User: The target is a methylated-DNA--[protein]-cysteine S-methyltransferase from Chromatiaceae. The surface to cover combines helix residues D70, F71, Q72, R102, Q106, R109 and A110, strand residues V18 and T23, and loop residues including M1, E65, V67, G68 and T69. So V67 and its neighbours give a greasy patch, and R102 and R109 give positive charge. Here are the two chains.

Target: MPQTLIETPIGSIAIHWVGETLTGVDLDPPTASADAGSETMPSAIRQQLTAYFEQTSAGFDLPVELVGTDFQQRVWAELRRIPSGETRTYGEIARQLGSAPRAVGQACRANPCPIVVPCHRVVAVNGLGGFSGDTSGRKLDVKRWLLAHEARKPRPRSEQAIESDPLPEHPRGLFHDAV
Starting binder: QSLSEMFKEIGKMLEEFDIEFDDDYREIQYVFRLILFEPKPSKKLKRKFRKRYRSLLKKLREKIRERQ

In silico complex, binder last:
Amino acid sequence: MPQTLIETPIGSIAIHWVGETLTGVDLDPPTASADAGSETMPSAIRQQLTAYFEQTSAGFDLPVELVGTDFQQRVWAELRRIPSGETRTYGEIARQLGSAPRAVGQACRANPCPIVVPCHRVVAVNGLGGFSGDTSGRKLDVKRWLLAHEARKPRPRSEQAIESDPLPEHPRGLFHDAV
Amino acid sequence: QSLSEMFKEIGKMLEEFDIEFDDDYREIQYVFRLILFEPKPSKKLKRKFRKRYRSLLKKLREKIRERQ
């Protein structure tokens, strides 16, 4: 299946689609990207991803097709209801679904479309919890970046006088000593 | 057994036995997605799915035995 690589503040990510429907986001695409496919990414997907990275409050209104179990589908649907700038705990989602926090965490780990399906917005009571990825902790750095990015209030066009302090430029300060 | 039934079986085993959804699961999920969205999926792609399914099923059965 063809993919499109896009450059973002969190690195190069791969976008997968069929027709107008988003089917996957890969946060760690292969470095052999010269054969990224010949199809043009749908403009709605491109525009909304661009708006997300340039404006922290833009929601996603995209058709998605998420391949998973019935329970995974229920979890991912609840994730999409979490607004940018907000978080939920694994326990809160689990209670809403009649399940357990670990089961919710596993469904988050299986998320085929991170960012657009915002599994990074689900956190542990005592900290970030996990994030989809390898055991190196790089995915946790991405989770921190996404949350920090989303905590920045967007500036309404008519309300510039209430703009809060600017978001830190890429959260290198938060992760500087971790590398 | 259909490819859809095979894929759902893997997911249900992971859920039922509380086994981590790892890179092997993500790969079979990706391959199954390719099959679903190809108008005429190749024999090679279907063989790739079945090979990954058998390998992952064996791995999961071993993990389940270890917990007993």

How does the binder sit there?

Reply: Its first helix places F7 on V67 and E15 against T69 and F71. In the loop that follows, D18 and E20 form salt bridges with R102 and R109. The second helix carries Q29 and R33, which hydrogen-bond to the target's backbone, and F32, L34 and F37, which fill the greasy patch. All of this, and every effect discussed below, comes from a structure prediction model, not from measurement, and real binding may differ.

User: Take E15I, in the first helix. Which is predicted to bind more strongly, the mutant or the template?

Reply: The template, by a large predicted margin, so E15 stays. E15 hydrogen-bonds to the target's T69 and packs on T69 and F71. The model finds no reliable placement for I15. A likely reason is that isoleucine is greasy and cannot replace the hydrogen bond.

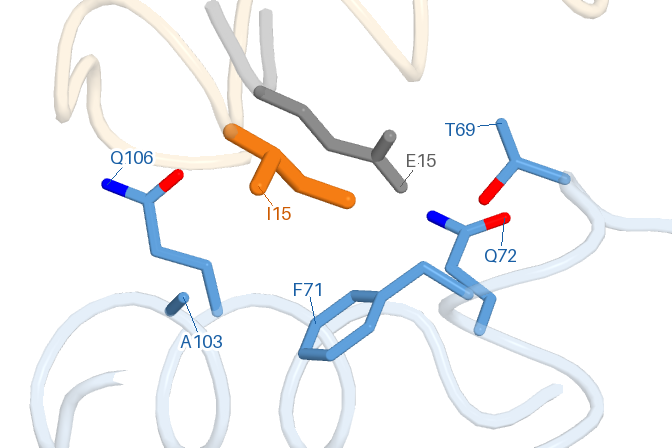
E15I, with the old side chain in gray, the new one in orange and target residues including T69, F71 and Q106 in blue. Only one of the repeated predictions is pictured each time, with dashes for its possible hydrogen bonds; the text counts only contacts that most of the models share.

User: Next, a double mutant in the second helix: Q29F with R33K. Is predicted binding lower or higher?

Reply: Much lower, by the prediction, and the template is unchanged. Q29's side chain hydrogen-bonds to the backbone of V67 and A110, while R33 does the same at T23 and also packs on T23 and V67. Neither new residue gets a trustworthy position. Phenylalanine cannot make Q29's hydrogen bonds, which may matter, but the pair doesn't show how much each swap contributes.

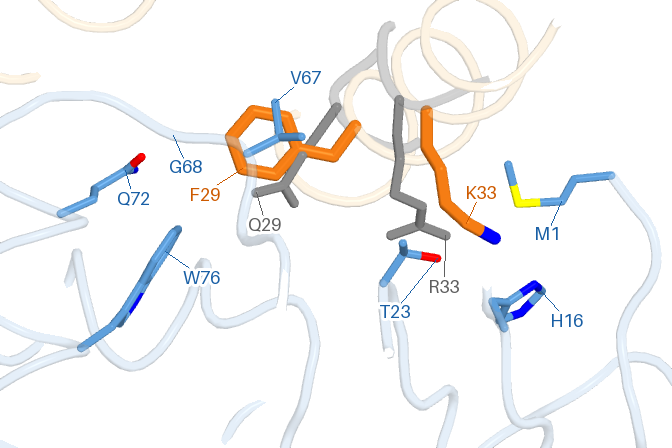
Q29F and R33K laid onto the earlier design's pose, near target residues T23, V67 and G68.

User: Q29 again, now as Q29R, together with E20T in the loop. How would you characterise the predicted outcome?

Reply: Severely impaired predicted binding; the template stands. E20 forms a salt bridge with the target's R109, and threonine has no charge to keep it. Q29R puts a longer, positively charged side chain where glutamine reaches the backbone of V67 and A110. Either change could plausibly hurt, and the model places neither new residue with confidence, so the blame can't be divided.

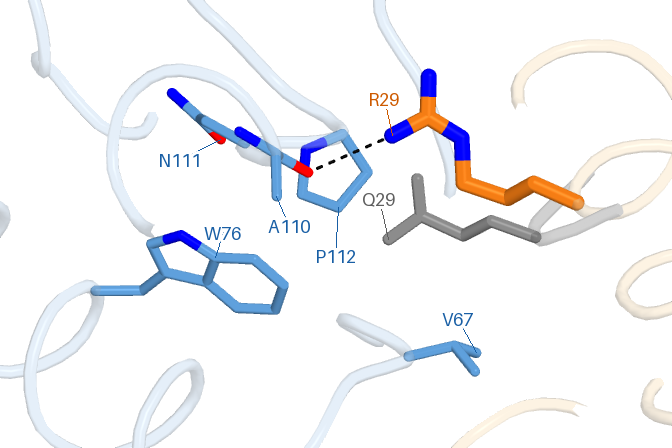
Q29R beside target residues V67, A110 and P112.

User: F37L, towards the end of the second helix. Which ranks higher for predicted binding?

Reply: The template is predicted to bind more strongly, so F37 is kept. The loss is plain, though not among the largest. F37 lies across the target's M1, V18, T23 and E65. Leucine is also greasy but smaller and not aromatic, so it probably covers less of that patch; its own contacts can't be read reliably.

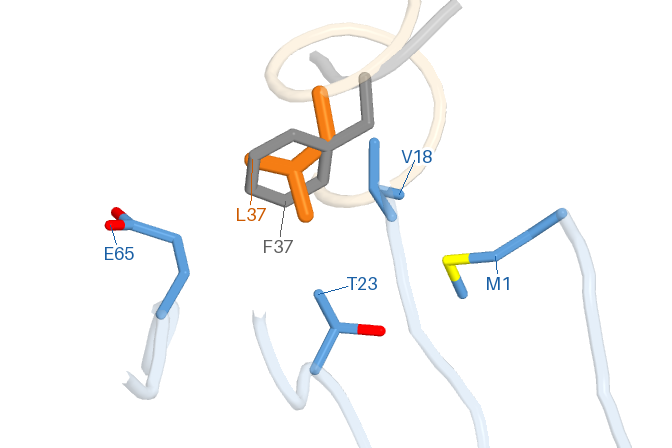
F37L among target residues M1, V18, T23 and E65.

User: Then R26K in the second helix, paired with E38S in the loop after it. Is predicted binding lower or higher?

Reply: Higher, by prediction, and this mutant becomes the template, with K26 and S38. The contacts don't say why. R26 hydrogen-bonds to the backbone of the target's R109, and K26 does the same. Neither E38 nor S38 touches the target steadily. The gain belongs to the pair, with no way to assign it to one swap.

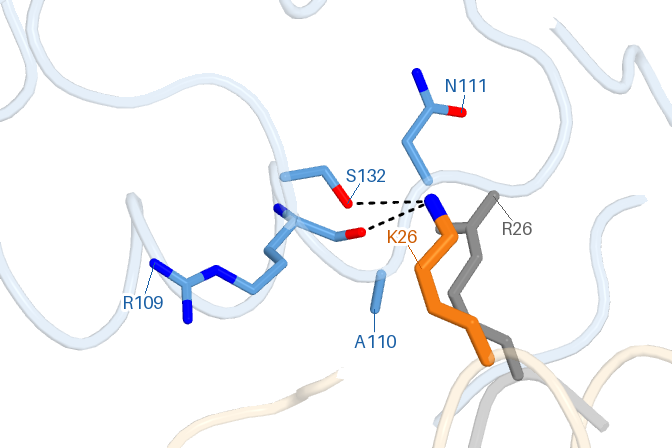
R26K near target residues R109, A110 and S132.

User: On that new template, L36S and F37Y, neighbours in the second helix. What is the predicted outcome?

Reply: Impaired binding, according to the model, so both swaps are dropped. L36 only grazes the target's V67, and S36 has no steady contact at all. Y37 keeps F37's contacts with V18, T23, E65 and V67 and even adds M1, yet the binder's R33 no longer packs on V67. One possible reason is that both swaps add a polar hydroxyl group beside a greasy patch, but the two effects aren't separated.

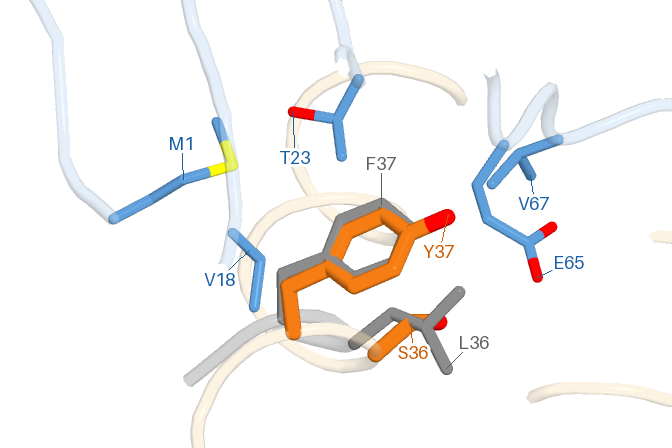
F37Y and L36S near target residues M1, V18, T23, E65 and V67.

User: Now D22I with R33S, both in the second helix. Mutant or template: which is the stronger predicted binder?

Reply: The mutant is predicted to be stronger, and it becomes the template. D22 has no steady contact, whereas I22 packs on the target's R109 and A110. S33 gives up R33's hydrogen bond to the backbone of T23 and its packing there, keeping only V67. Elsewhere, I19 now packs on R109 and Y25 on Q72, while E15 loses its contacts with T69. The new greasy contact at I22 is a reasonable explanation for the gain, though the pair leaves R33S's own effect unknown.

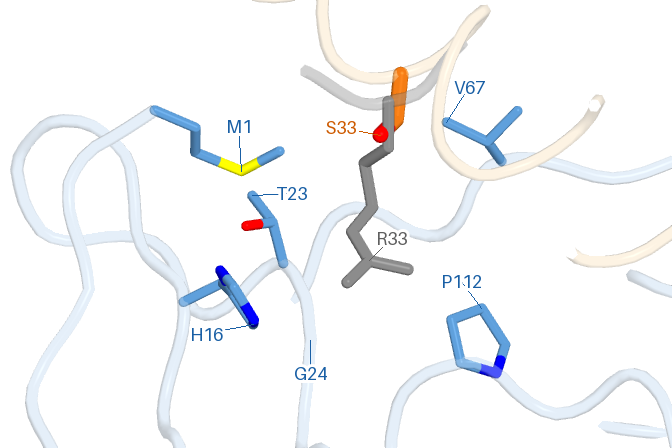
R33S near target residues M1, T23, V67 and P112.

User: Back to the first helix for F7Y, combined with L34I in the second. Does predicted binding go down or up?

Reply: Far down, in the model's ranking, and the template holds. Y7 still packs on the target's V67 and G68, and its side chain gains a hydrogen bond to V67's backbone. I34 stays on M1, just as L34 does. Elsewhere, Y25 loses its packing on Q72 and F37 its packing on M1. Those losses look modest for so large a drop, and this pair can't say which swap is responsible.

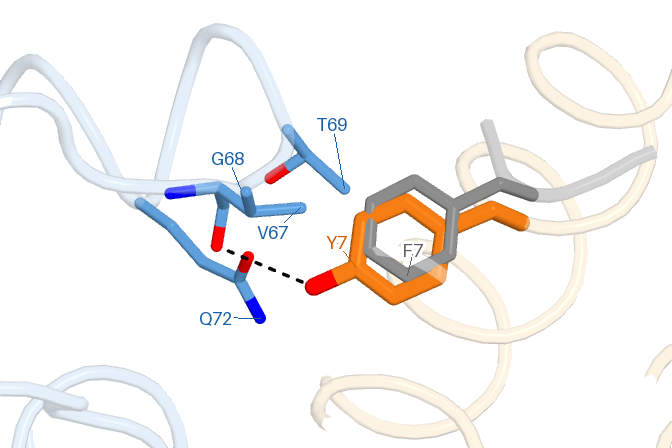
F7Y near target residues V67, G68, T69 and Q72.

User: What about F7D, with F17L in the loop? Characterise the predicted outcome.

Reply: Binding is predicted to be badly impaired; F7 and F17 remain. F7 packs on V67 and G68, and aspartate would bring a negative charge to that greasy spot, a likely problem. F17 meets the target through its backbone, which hydrogen-bonds to Q106. The model settles on no clear position for either new residue, and the swaps aren't tested apart here.

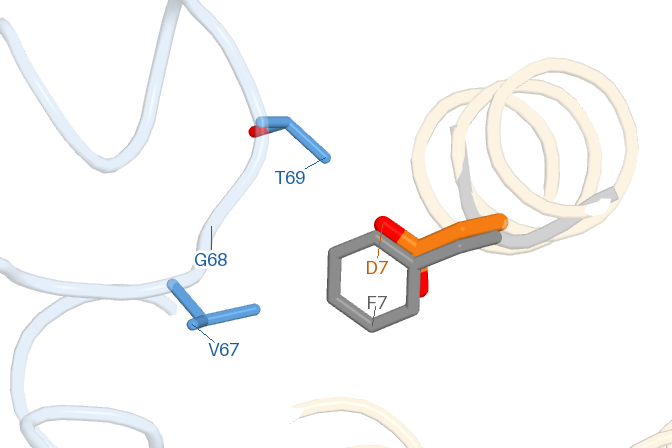
F7D laid onto the earlier design's pose, near target residues V67, G68 and T69.

User: Try K12E in the first helix and K26F in the second. Which has the stronger predicted binding?

Reply: The template, by a wide predicted margin, so both lysines stay. K12 hardly meets the target, brushing T69 at most. K26's side chain hydrogen-bonds to the backbone of R109, and phenylalanine can't form that bond. That makes K26F the likelier culprit, though the paired result doesn't prove it, and neither new side chain is confidently placed.

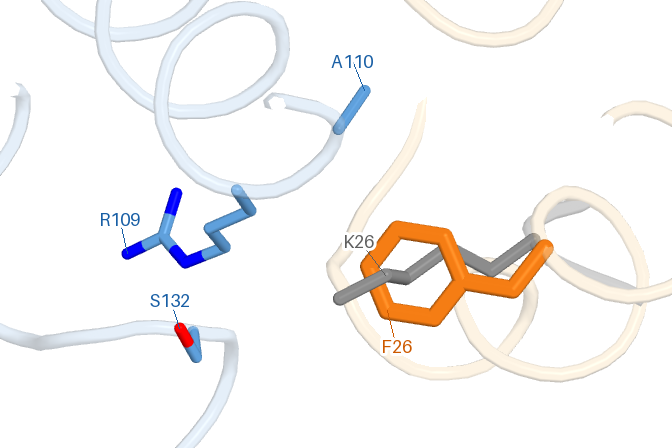
K26F beside target residues R109, A110 and S132.

User: Position 26 once more, as K26R, with F17I in the loop. Is predicted binding lower or higher?

Reply: Neither; the model ranks the two about equal, and the template is retained. R26 keeps the hydrogen bond to R109's backbone and also packs on A110. I17 keeps the hydrogen bond to Q106, as might be expected when that bond comes from the binder's backbone rather than its side chain.

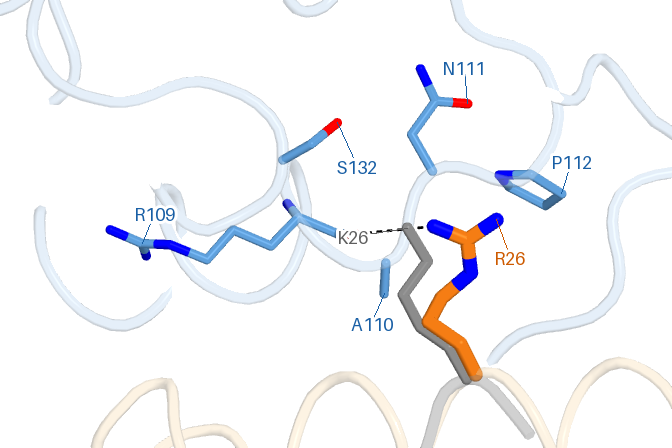
K26R near target residues R109, A110, N111 and S132.

User: And K12D alone, in the first helix?

Reply: Predicted binding is essentially unchanged, and K12 stays in the template. Both lysine and aspartate make only slight contact with the target's T69. Even a reversal of charge seems to matter little here, presumably because the side chain does so little at the interface.

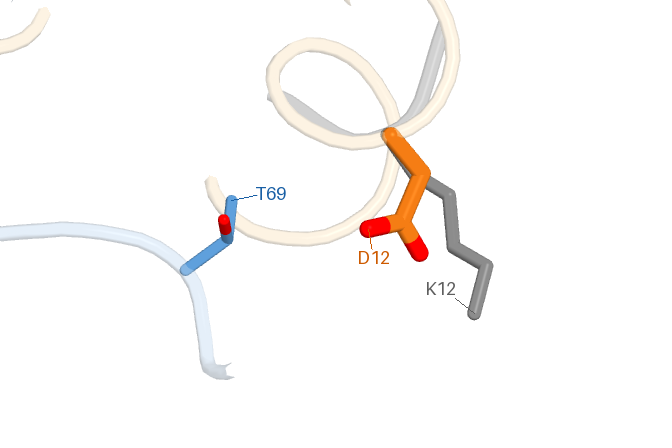
K12D beside target residue T69.

User: F7Y by itself, then. How does the mutant rank against the template for predicted binding?

Reply: The template is predicted to bind far more strongly, so F7 stays. This isolates the swap: F7Y is enough to cause a large predicted loss without L34I. Yet Y7 still packs on V67 and G68 and adds a hydrogen bond to V67's backbone. The listed contacts don't explain the drop. The added hydroxyl group may be poorly tolerated, but that is only an inference.

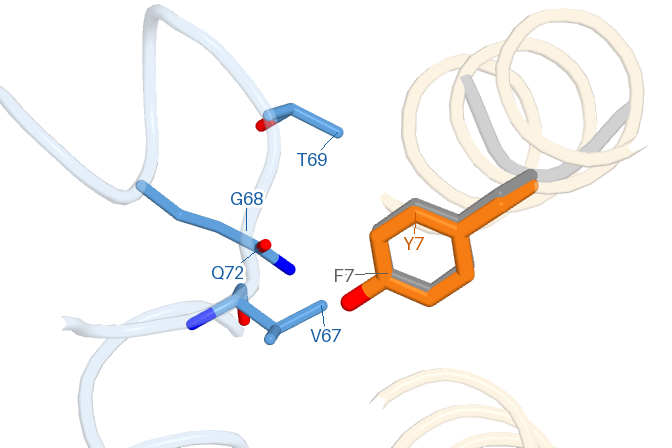
F7Y alone, near target residues V67, G68, T69 and Q72.

User: F7R, together with I19H in the loop: lower or higher predicted binding?

Reply: Much lower, on the model's ranking, and the template is kept. F7R would replace a greasy ring on V67 and G68 with a charged chain, a poor match for that patch. I19 packs on the target's R109, and histidine is more polar. Neither replacement has a dependable position, and their shares of the loss remain unknown.

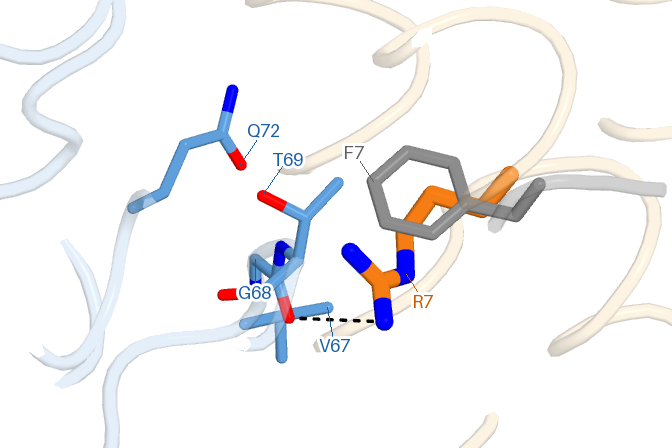
F7R near target residues V67, G68, T69 and Q72.

User: F7L keeps position 7 greasy. Pair it with K26Q in the second helix; what is the predicted outcome?

Reply: Strongly impaired predicted binding, leaving the template as it is. Leucine is greasy but lacks the aromatic ring that F7 places on V67 and G68. Glutamine is shorter than lysine and uncharged, so it may not reach R109's backbone as K26 does. The model gives no firm position for either, and the pair can't tell us which swap costs more.

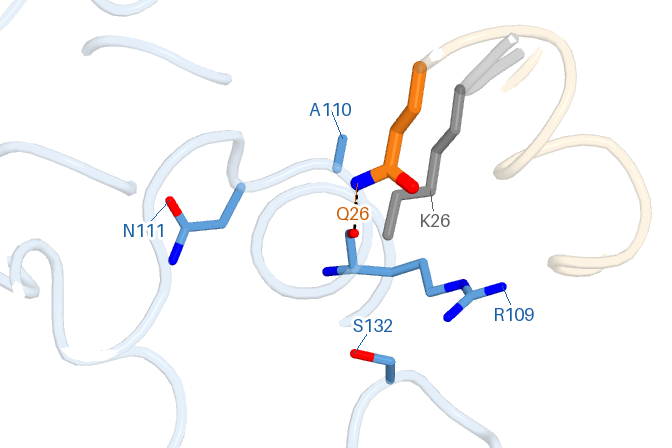
K26Q near target residues R109, A110, N111 and S132.

User: L14V, in the first helix. Does the mutant or the template bind more strongly in the prediction?

Reply: Neither; they look equivalent to the model, so L14 stays. Leucine and valine are both greasy, and each side chain only skims the target's Q106. In the mutant, E15 regains its hydrogen bond and packing with T69, but the predicted ranking doesn't move.

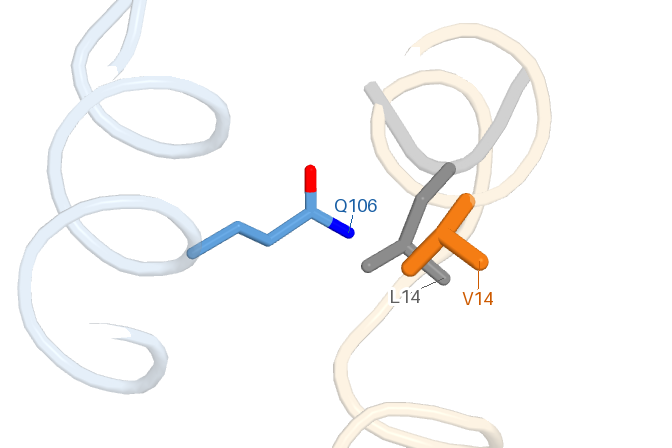
L14V beside target residue Q106.

User: K8Q, also in the first helix. Is predicted binding lower or higher?

Reply: Higher, by prediction, so Q8 enters the template. K8 scarcely meets T69. Q8 packs on T69, and its side chain hydrogen-bonds to the backbone of D70. This swap is tested alone, so the gain is its own, and the new contacts offer a likely reason.

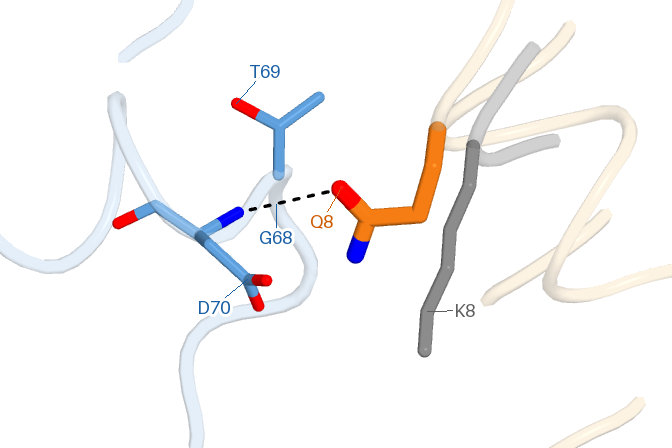
K8Q near target residues G68, T69 and D70.

User: Where does that leave the design?

Reply: The K8Q mutant is the overall best, predicted to bind far more strongly than the starting binder. It carries K8Q, D22I, R26K, R33S and E38S.

Final binder: QSLSEMFQEIGKMLEEFDIEFIDDYKEIQYVFSLILFSPKPSKKLKRKFRKRYRSLLKKLREKIRERQ

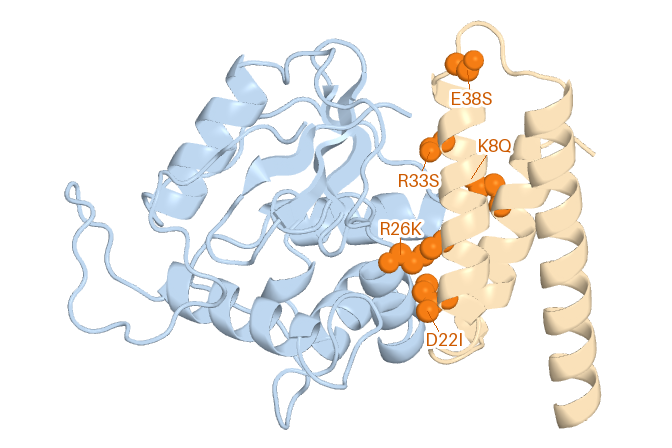
The whole final complex, with the target in pale blue, the binder in pale orange and the side chains that differ from the start as orange spheres.

User: So what does this target want from a binder?

Reply: The predictions favor phenylalanine at position 7, on V67 and G68. Tyrosine alone is costly there, and leucine, aspartate and arginine all appear in losing pairs. They also favor phenylalanine at 37, over M1, V18, T23, E65 and V67: leucine alone does worse, and tyrosine does worse alongside L36S.

Around these greasy anchors, polar side chains that reach the target's backbone seem valuable. Q8 does this at D70, and Q29 at V67 and A110; both replacements tried at 29 fail, though only in pairs. Position 26 suits lysine or arginine, which both reach R109's backbone, while phenylalanine and glutamine there appear only in losing pairs. E15 should not become isoleucine, even though its contact with T69 comes and goes.

At the target's arginines, D18 keeps a salt bridge with R102, and I22 offers a greasy contact to R109 and A110. E20T is best avoided, with the caution that it was tried only beside Q29R. Positions 12 and 14 look forgiving, since K12D and L14V change little. The broader lesson is to match the side chain to the patch, and to remember that contacts alone don't settle the matter: F7Y gains a hydrogen bond and is still predicted to bind far worse.